Student: What is the target, and where does the binder sit on it?

Tutor: It is a chemoreceptor zinc-binding domain-containing protein from Gammaproteobacteria, possibly just one domain of it. The binder, a nanobody, is modelled against a helical surface that mixes charged and hydrophobic side chains. Every structure and effect described here is a prediction, with no binding measurements behind it.

Student: Here is the target sequence: MANKAFFMLRLNDHIQYLRKMDAALKSESDFLGSTHQDCKLGKWIYGEALDEIAALQDYAKAKAIYDSMLGPHEQFHAAGHKALECKKVGNEAGAQAAMTEMHILSNTLTTKLLELDKLS

And here is the starting nanobody: QVQLQESGGGLVQPGGSLRLSCAASGFTLRDYLSYWVRQAPEKGLEWVSTILRFSDKTYYKDSVKGRFTVSRDNAKNTLYLQMNSLKPEDAAQYYCAADGVSGSRLQDYRGQGTQVTVSS

This is the structural model for those sequences.
């Protein structure tokens, strides 16, 4: 059966990315973000994730949660990139709107990873 | 052009054996999480067995463990379910399924099913 540590590791991977992005948006680093497929969480989503959730007792429920992550995860990365672009051109209202969306989507992803952890 | 086609069902006596096949066309089965589900009259879909993509590790519903064996032949692009010591409660329509993702899109495939009948 899947170990709870697998999903908590994925949550940590996401949080570390969010912290890097927040620092970049505060001009505290040169981090430029990545595509949703190239971050650590994305590499897991498009790599081993299906095999790991297949080991859970309730695959159908786990698969539904997994499916529901794909859109928000891509949108989280898009919002982060939009926030960086807005900051670059001095569009502070656009940057704040994109940052708000990014954090809402991050909360959605966190909730879904915790739901998967409960099924483990 | 994408298809999963089950075969090998039929009528068998209690204690008998059947081997189900699920031939995939239009995609490479190895890249997908492959599994068997079944449905008896007036019952919902019931998961039976799964084979993982990367480790080839197999999982079984408790009631079939030790009697059923799932396998995959990558050269023939075919999933198999060897069913031994069949019982009346195993009678059902059996479906193969392949779940995957490409880019950011879900690609889940299902077959039409093959009937297993166990005479009493």
């Amino acid at each position: 059966m899947a170990n709870k540590a697998f999903f908590m590791l994925r949550l940590n991977d996401h949080i570390q990315y969010l912290r890097k992005m927040d620092a970049a948006l505060k001009s505290e680093s040169d981090f430029l973000g990545s595509t949703h497929q190239d971050c650590k969480l994305g590499k897991w989503i498009y790599g081993e994730a299906l095999d790991e959730i297949a080991a859970l007792q309730d695959y159908a429920k786990a698969k539904a949660i997994y499916d529901s992550m794909l859109g928000p995860h891509e949108q989280f990365h898009a919002a982060g990139h939009k926030a960086l672009e807005c900051k670059k051109v001095g569009n502070e209202a656009g940057a704040q709107a994109a940052m708000t969306e990014m954090h809402i989507l991050s909360n959605t992803l966190t909730t879904k990873l915790l739901e998967l952890d409960k099924l483990s | 052009q994408v298809q999963l086609q089950e075969s090998g069902g039929g009528l068998v006596q209690p204690g008998g054996s059947l081997r189900l096949s699920c031939a995939a066309s239009g995609f490479t089965l190895r890249d997908y999480l492959s599994y068997w589900v079944r449905q008896a009259p007036e019952k919902g879909l019931e998961w039976v067995s799964t084979i993982l993509r990367f480790s080839d590790k197999t999982y079984y519903k408790d009631s079939v463990k030790g009697r059923f064996t799932v396998s995959r032949d990558n050269a023939k692009n075919t999933l198999y379910l060897q069913m031994n010591s069949l019982k009346p409660e195993d009678a059902a329509q059996y479906y193969c399924a392949a779940d995957g993702v490409s880019g950011s899109r879900l690609q889940d495939y299902r077959g039409q099913g093959t009937q297993v009948t166990v005479s009493s």

Tutor: Numbering runs sequentially along each chain, without an antibody scheme. Each round alters the running best, which at first is this starting design.

Student: Round 1 is G100L, in CDR3. What happens?

Tutor: The variant is a far poorer predicted binder. G100 only grazes target L50, and with leucine there the model finds no reliable placement for the nanobody. There may be no room for a side chain, or the loop may need a backbone shape that glycine adopts easily. The start remains the running best.

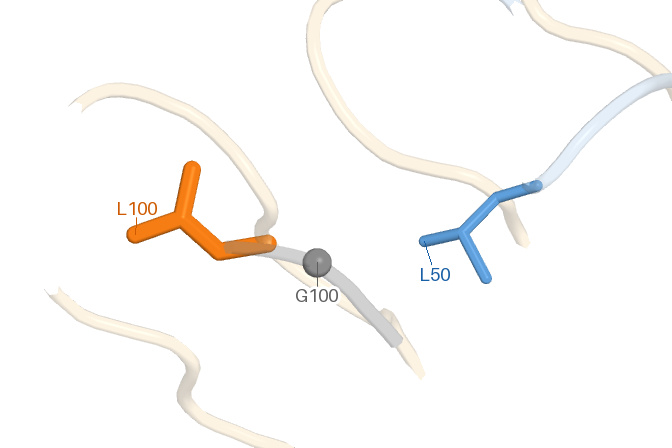
G100L beside target L50, with the old side chain in gray, the new one in orange and target residues in blue. Here and below, any dashes link polar atoms that lie close in one sampled model; the discussion ignores those that don't recur across predictions.

Student: Round 2 makes two substitutions in CDR2, S55R/Y59L.

Tutor: Predicted affinity is higher, and both are carried forward. Binder S55 has no stable partner, whereas arginine reaches target E48 and forms a salt bridge. At binder position 59, leucine rests against target A55 just as tyrosine does. The new charge pair is a plausible source of the gain, but neither substitution is tested alone.

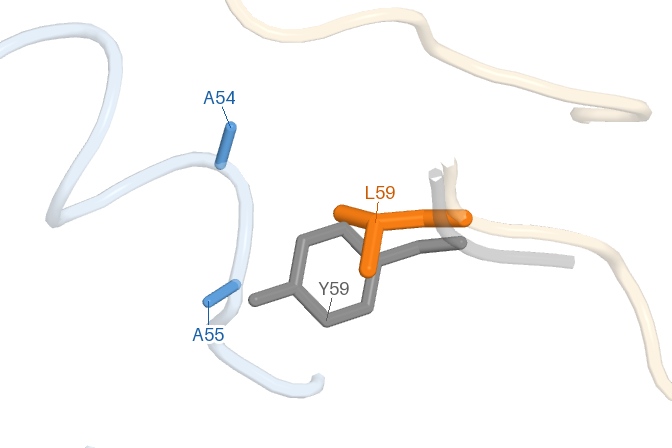
The binder's Y59L substitution, with target A54 and A55.

Student: What does F54D, also in CDR2, do in round 3?

Tutor: It has a large negative predicted effect, so F54 stays. The phenylalanine lies against target E48 and D51, and its backbone hydrogen-bonds to D51. Aspartate keeps that bond but gives up the packing, and it probably suffers from bringing a negative charge near acidic residues. Over in CDR3, binder S104 loses its bond to target Q37 and its packing against Y46, and gains a hydrogen bond to E74.

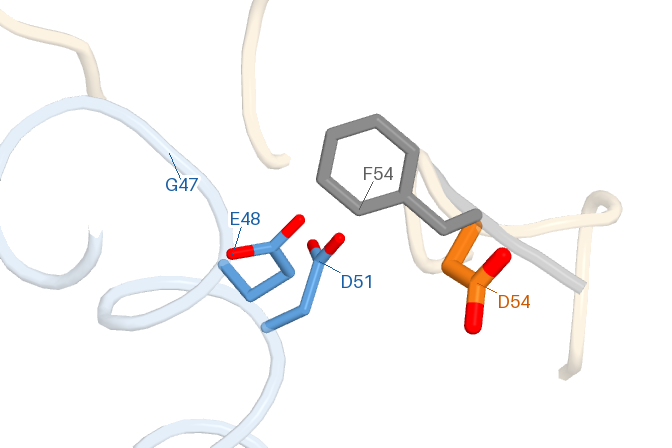
F54D, with target G47, E48 and D51.

Student: Round 4 combines CDR1 and CDR3 substitutions, L33I/S104R.

Tutor: By the model, this design is much less likely to bind, and neither substitution is kept. Binder L33 nestles against target A54 and Y59, while isoleucine, which branches nearer the backbone, meets L50, D51 and A54 and leaves Y59. Binder S104 hydrogen-bonds to target H36 and Q37 and touches Y46, whereas arginine merely leans on H36. Either change, or both, could be responsible.

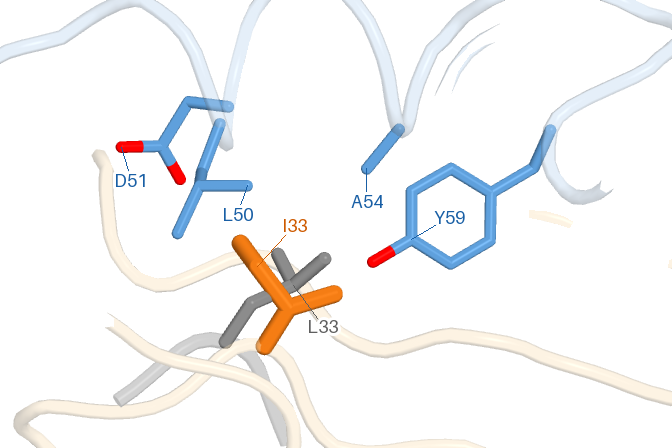
L33I among target L50, D51, A54 and Y59.

Student: And F54Y/L59Y in round 5?

Tutor: Predicted affinity is lower, so the running best stands. Tyrosine adds only a hydroxyl to binder F54, yet it holds no steady contact, and neighbouring R53 loses its packing and backbone bond with target D51. The tyrosine restored at binder position 59 touches target A54 and A55. Gains elsewhere, including a salt bridge from binder D99 to target K63, do not make up the difference. A disturbed fit around D51 is a reasonable explanation, though the two substitutions cannot be separated.

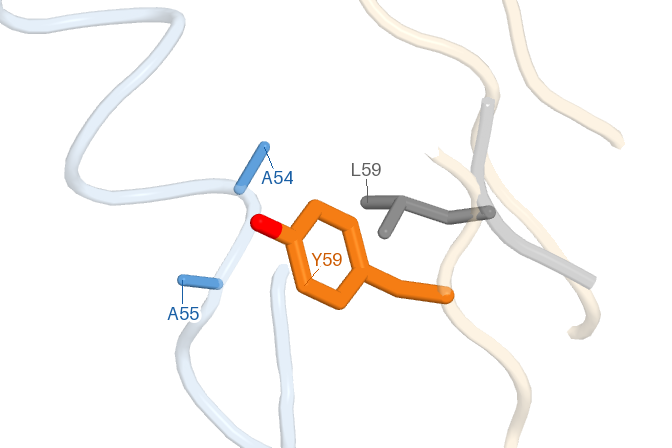
The binder's L59Y substitution, with target A54 and A55.

Student: Round 6 puts a proline in CDR3, G103P.

Tutor: The predicted effect is about neutral, and the proline is not adopted. G103 just brushes target Q37. Proline sits against Q37 and Y46 and makes backbone hydrogen bonds with H36 and Y46, but binder S104 loses its contacts with those same target residues. One set of interactions seems to replace another.

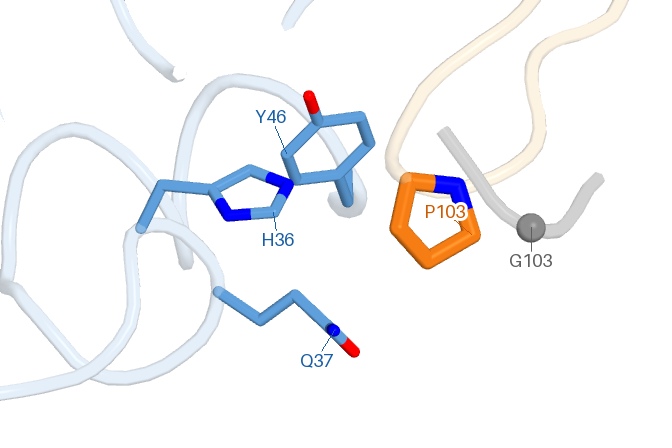
G103P, with target H36, Q37 and Y46.

Student: Round 7 is D99E, in the same loop.

Tutor: Predicted affinity is far lower, and D99 is retained. The aspartate hydrogen-bonds to target Y59 and lies against K63. Glutamate has the same charge and an extra methylene, yet the model cannot settle on a complex. That suggests the position depends on exact reach, and charge alone is not enough.

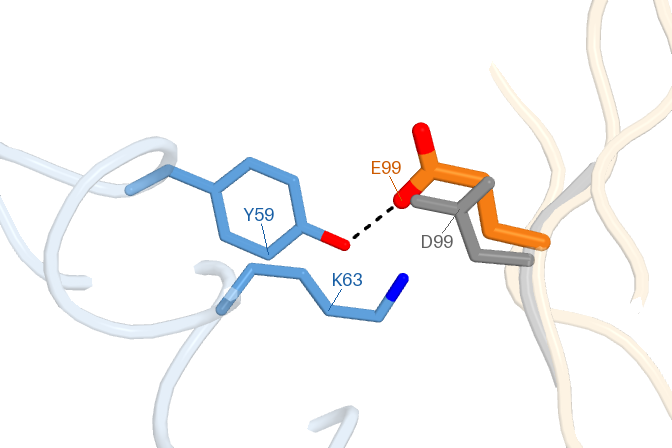
D99E, with target Y59 and K63.

Student: What about D108Y, further along CDR3, in round 8?

Tutor: That gives a poorer predicted binder, which is set aside. D108 forms a salt bridge with target K63, although it also sits near the like charge of target D67. Tyrosine makes no lasting contact, and binder Y35 comes away from target Y59. The bridge is apparently worth more than relief from the repulsion.

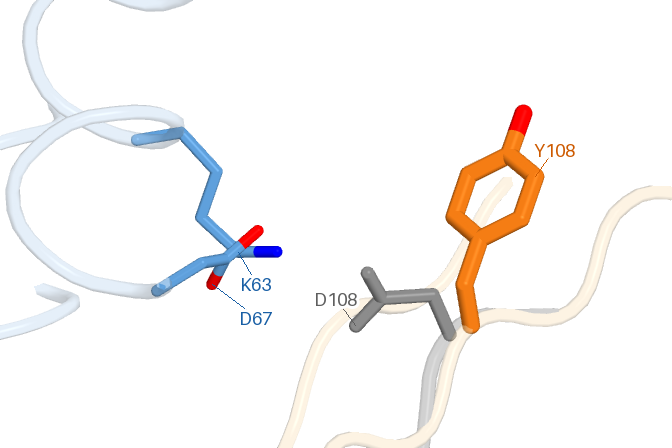
D108Y, with target K63 and D67.

Student: Round 9 changes adjacent CDR2 residues, R53K/F54G.

Tutor: The predicted effect is strongly negative, and both are dropped. Binder R53 hydrogen-bonds to the backbone of target G47 and holds D51 through a salt bridge, packing and a backbone hydrogen bond, while F54 covers E48 and D51. The variant has no dependable modelled pose. Lysine keeps the charge but lacks arginine's broad hydrogen-bonding group, and glycine removes the ring and loosens the backbone, so either could contribute.

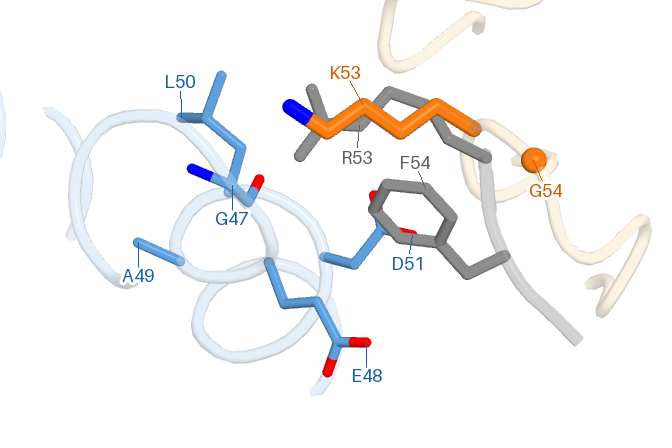
R53K/F54G laid onto the earlier design's pose, with target G47, E48, A49, L50 and D51.

Student: Round 10 tries L33F in CDR1.

Tutor: The model makes this one far less likely to bind, so leucine stays. L33 fits against target A54 and Y59, but with phenylalanine the nanobody cannot be placed with confidence. Both side chains are hydrophobic, which points to the size or flat shape of the ring as the problem.

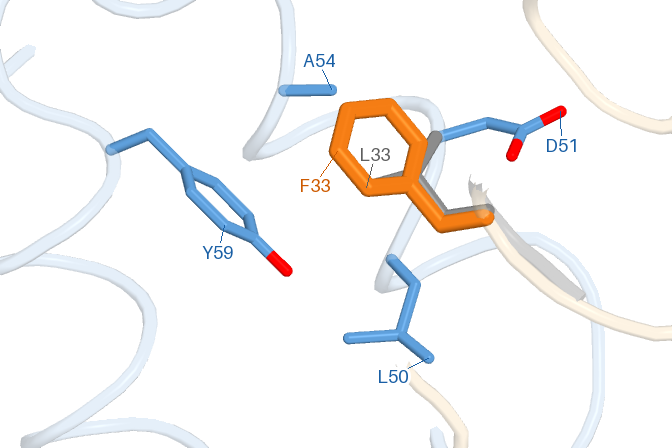
L33F overlaid on the earlier design's pose, with target L50, D51, A54 and Y59.

Student: How does D99L fare in round 11?

Tutor: It is a much poorer predicted binder and is discarded. Leucine branches like aspartate, but its side chain can neither hydrogen-bond to target Y59 nor complement the charge of K63, and no convincing complex emerges. Together with D99E, this suggests that the position needs both a carboxylate and a short side chain.

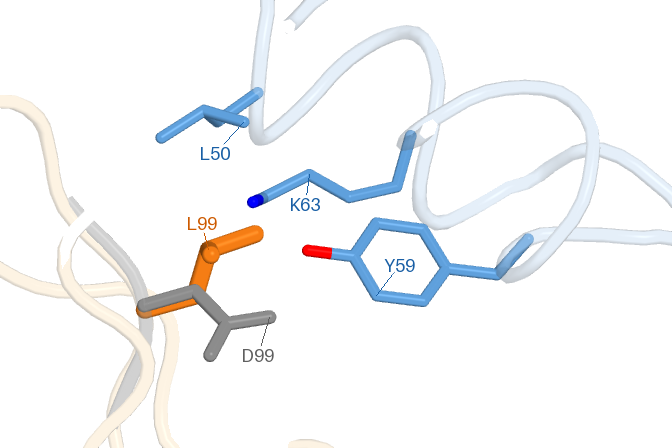
D99L laid onto the earlier design's pose, with target L50, Y59 and K63.

Student: Round 12 is D56N, in CDR2.

Tutor: The predicted effect is positive, and D56N joins S55R/Y59L in the running best. Neither aspartate nor asparagine makes steady contact with the target here, so the contacts do not explain it. One possibility is that removing a negative charge helps a loop that faces target E48 and D51.

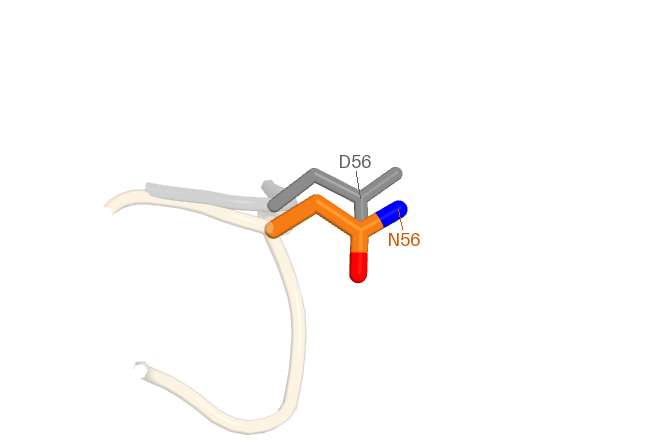
D56N, with no target residue close enough to be drawn.

Student: Round 13 brings R53H/D108E.

Tutor: This variant is less likely to bind, by the model, and neither substitution goes forward. Histidine still touches and hydrogen-bonds to target D51, but it lacks arginine's salt bridge and its bond to the G47 backbone. Glutamate at binder position 108 keeps the bridge to target K63 and adds packing there. Elsewhere, binder R55 and D99 make salt bridges while some packing rearranges. The shorter, mostly neutral histidine is a plausible cause, but the pair leaves that open.

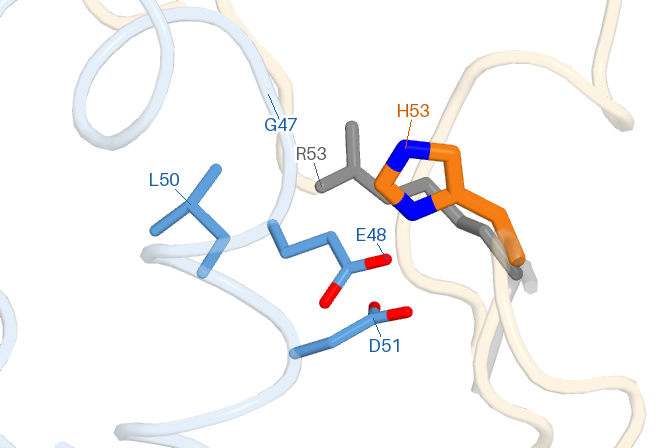
R53H, with target G47, E48, L50 and D51.

Student: What follows from L52K, in CDR2, in round 14?

Tutor: Predicted affinity is lower, so L52 remains. Leucine lies against target D51. Lysine does too and adds a hydrogen bond to that residue's backbone, while binder V101 gains contact with target L70. These contacts do not account for the decline. Lysine forms no salt bridge, so its charge may be partly shielded from water without a matching partner.

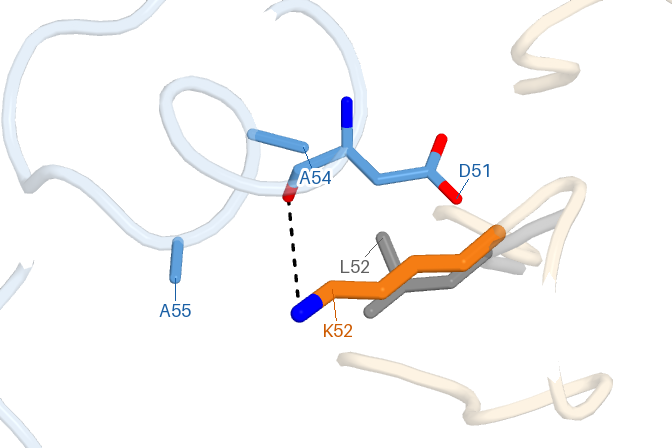
L52K, with target D51, A54 and A55.

Student: Round 15 is S104G, in CDR3.

Tutor: It is a better predicted binder and becomes the running best. Serine hydrogen-bonds to target H36 and Q37 and rests against H36 and Y46, whereas glycine only skims L70. Elsewhere, salt bridges from binder R55 to target E48 and from binder D99 to target K63, which come and go between variants, are now present. Binder L106 shifts from target L70 to L50, and binder D108 is no longer close to target D67. Glycine may let the loop settle in a way that suits the rest of the interface.

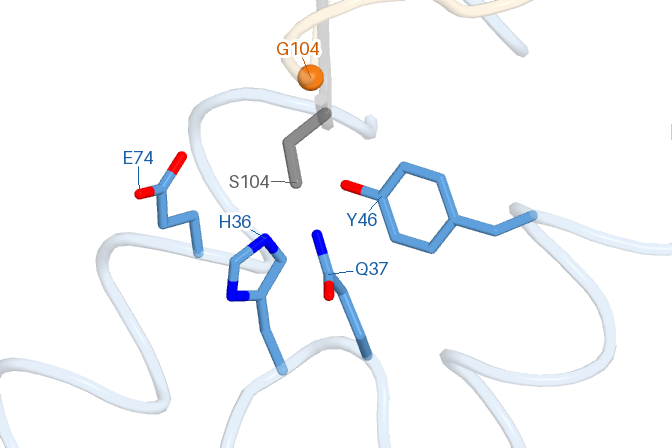
S104G, with target H36, Q37, Y46 and E74.

Student: And nearby L106A, in round 16?

Tutor: Predicted affinity is essentially unchanged, and the running best keeps leucine. L106 spans target L50, K63 and D67, while alanine reaches only D67. Binder V101 picks up target L70, binder D99 loses its salt bridge, and binder D108 is again near target D67. Despite its broad contact, the leucine side chain appears dispensable.

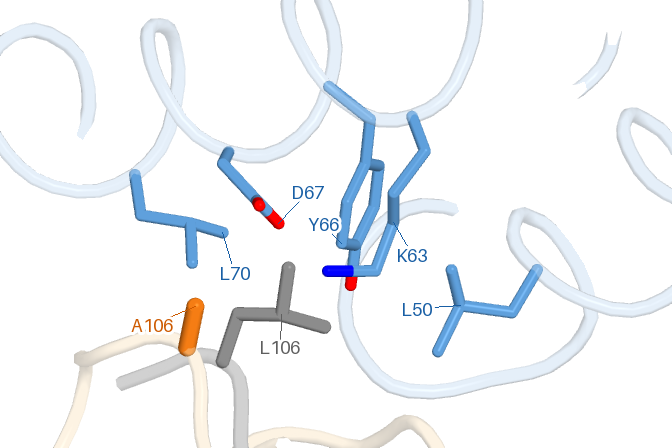
L106A, with target L50, K63, Y66, D67 and L70.

Student: Round 17 is L33W, in CDR1.

Tutor: The predicted effect is large and negative, so L33 is kept. In the running best it fits against target D51, A54 and Y59, and with tryptophan the model gives no trustworthy arrangement. As with phenylalanine, the space is probably too tight for an aromatic ring.

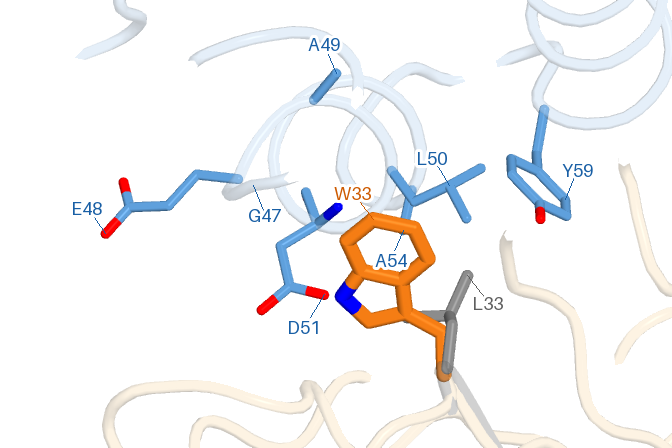
L33W overlaid on the earlier design's pose, with target residues including L50, D51, A54 and Y59.

Student: Round 18 is L52R, in CDR2.

Tutor: By the model, binding is much less likely, and the substitution is rejected. Leucine packs against target D51, but with arginine the placement of the whole nanobody becomes uncertain. Both positive residues tried here do worse despite the nearby acid, which suggests that this spot suits a compact nonpolar side chain better than a long charged one.

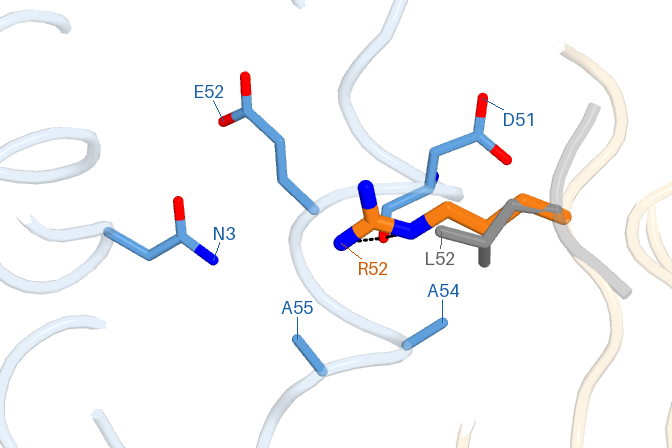
L52R, with target N3, D51, E52, A54 and A55.

Student: Which design is best overall?

Tutor: The one from round 15, carrying S55R/D56N/Y59L/S104G. It is a far better predicted binder than the start, and its interface is modelled with confidence.

Its sequence is: QVQLQESGGGLVQPGGSLRLSCAASGFTLRDYLSYWVRQAPEKGLEWVSTILRFRNKTLYKDSVKGRFTVSRDNAKNTLYLQMNSLKPEDAAQYYCAADGVSGGRLQDYRGQGTQVTVSS

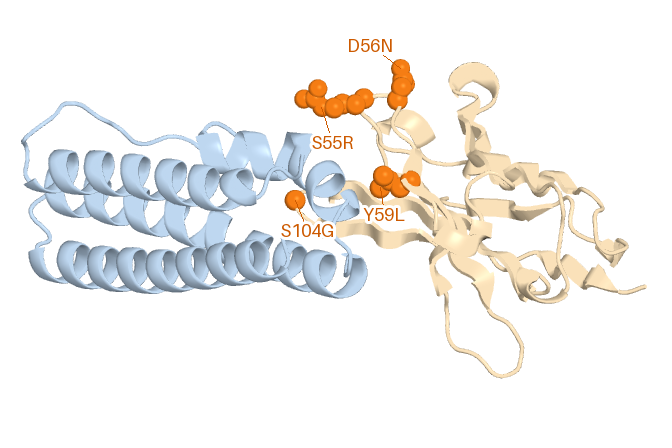
The whole final complex, with the target in pale blue, the binder in pale orange and the side chains that differ from the start as orange spheres.

Student: So what does this target want from a binder?

Tutor: Around the target's acidic E48 and D51, the predictions favor a CDR2 with arginine at 53 for a salt bridge and hydrogen bonds, flanked by leucine at 52 and phenylalanine at 54 for packing. The evidence for R53 comes from paired substitutions only. They also favor neutral asparagine at 56, and R55 with L59 as a pair.

Around target Y59 and K63, they favor leucine at binder position 33, the short aspartate at 99 and an acidic side chain at 108. Glycine is preferred at binder positions 100 and 104, while 103 tolerates proline and 106 tolerates alanine.

On the binder, the predictions argue against aromatic rings at 33, positive charge at 52, aspartate at 54, a longer or nonpolar residue at 99, bulk at 100 and tyrosine at 108. Complementary charge seems to help only where the side chain also has the length and shape to fit.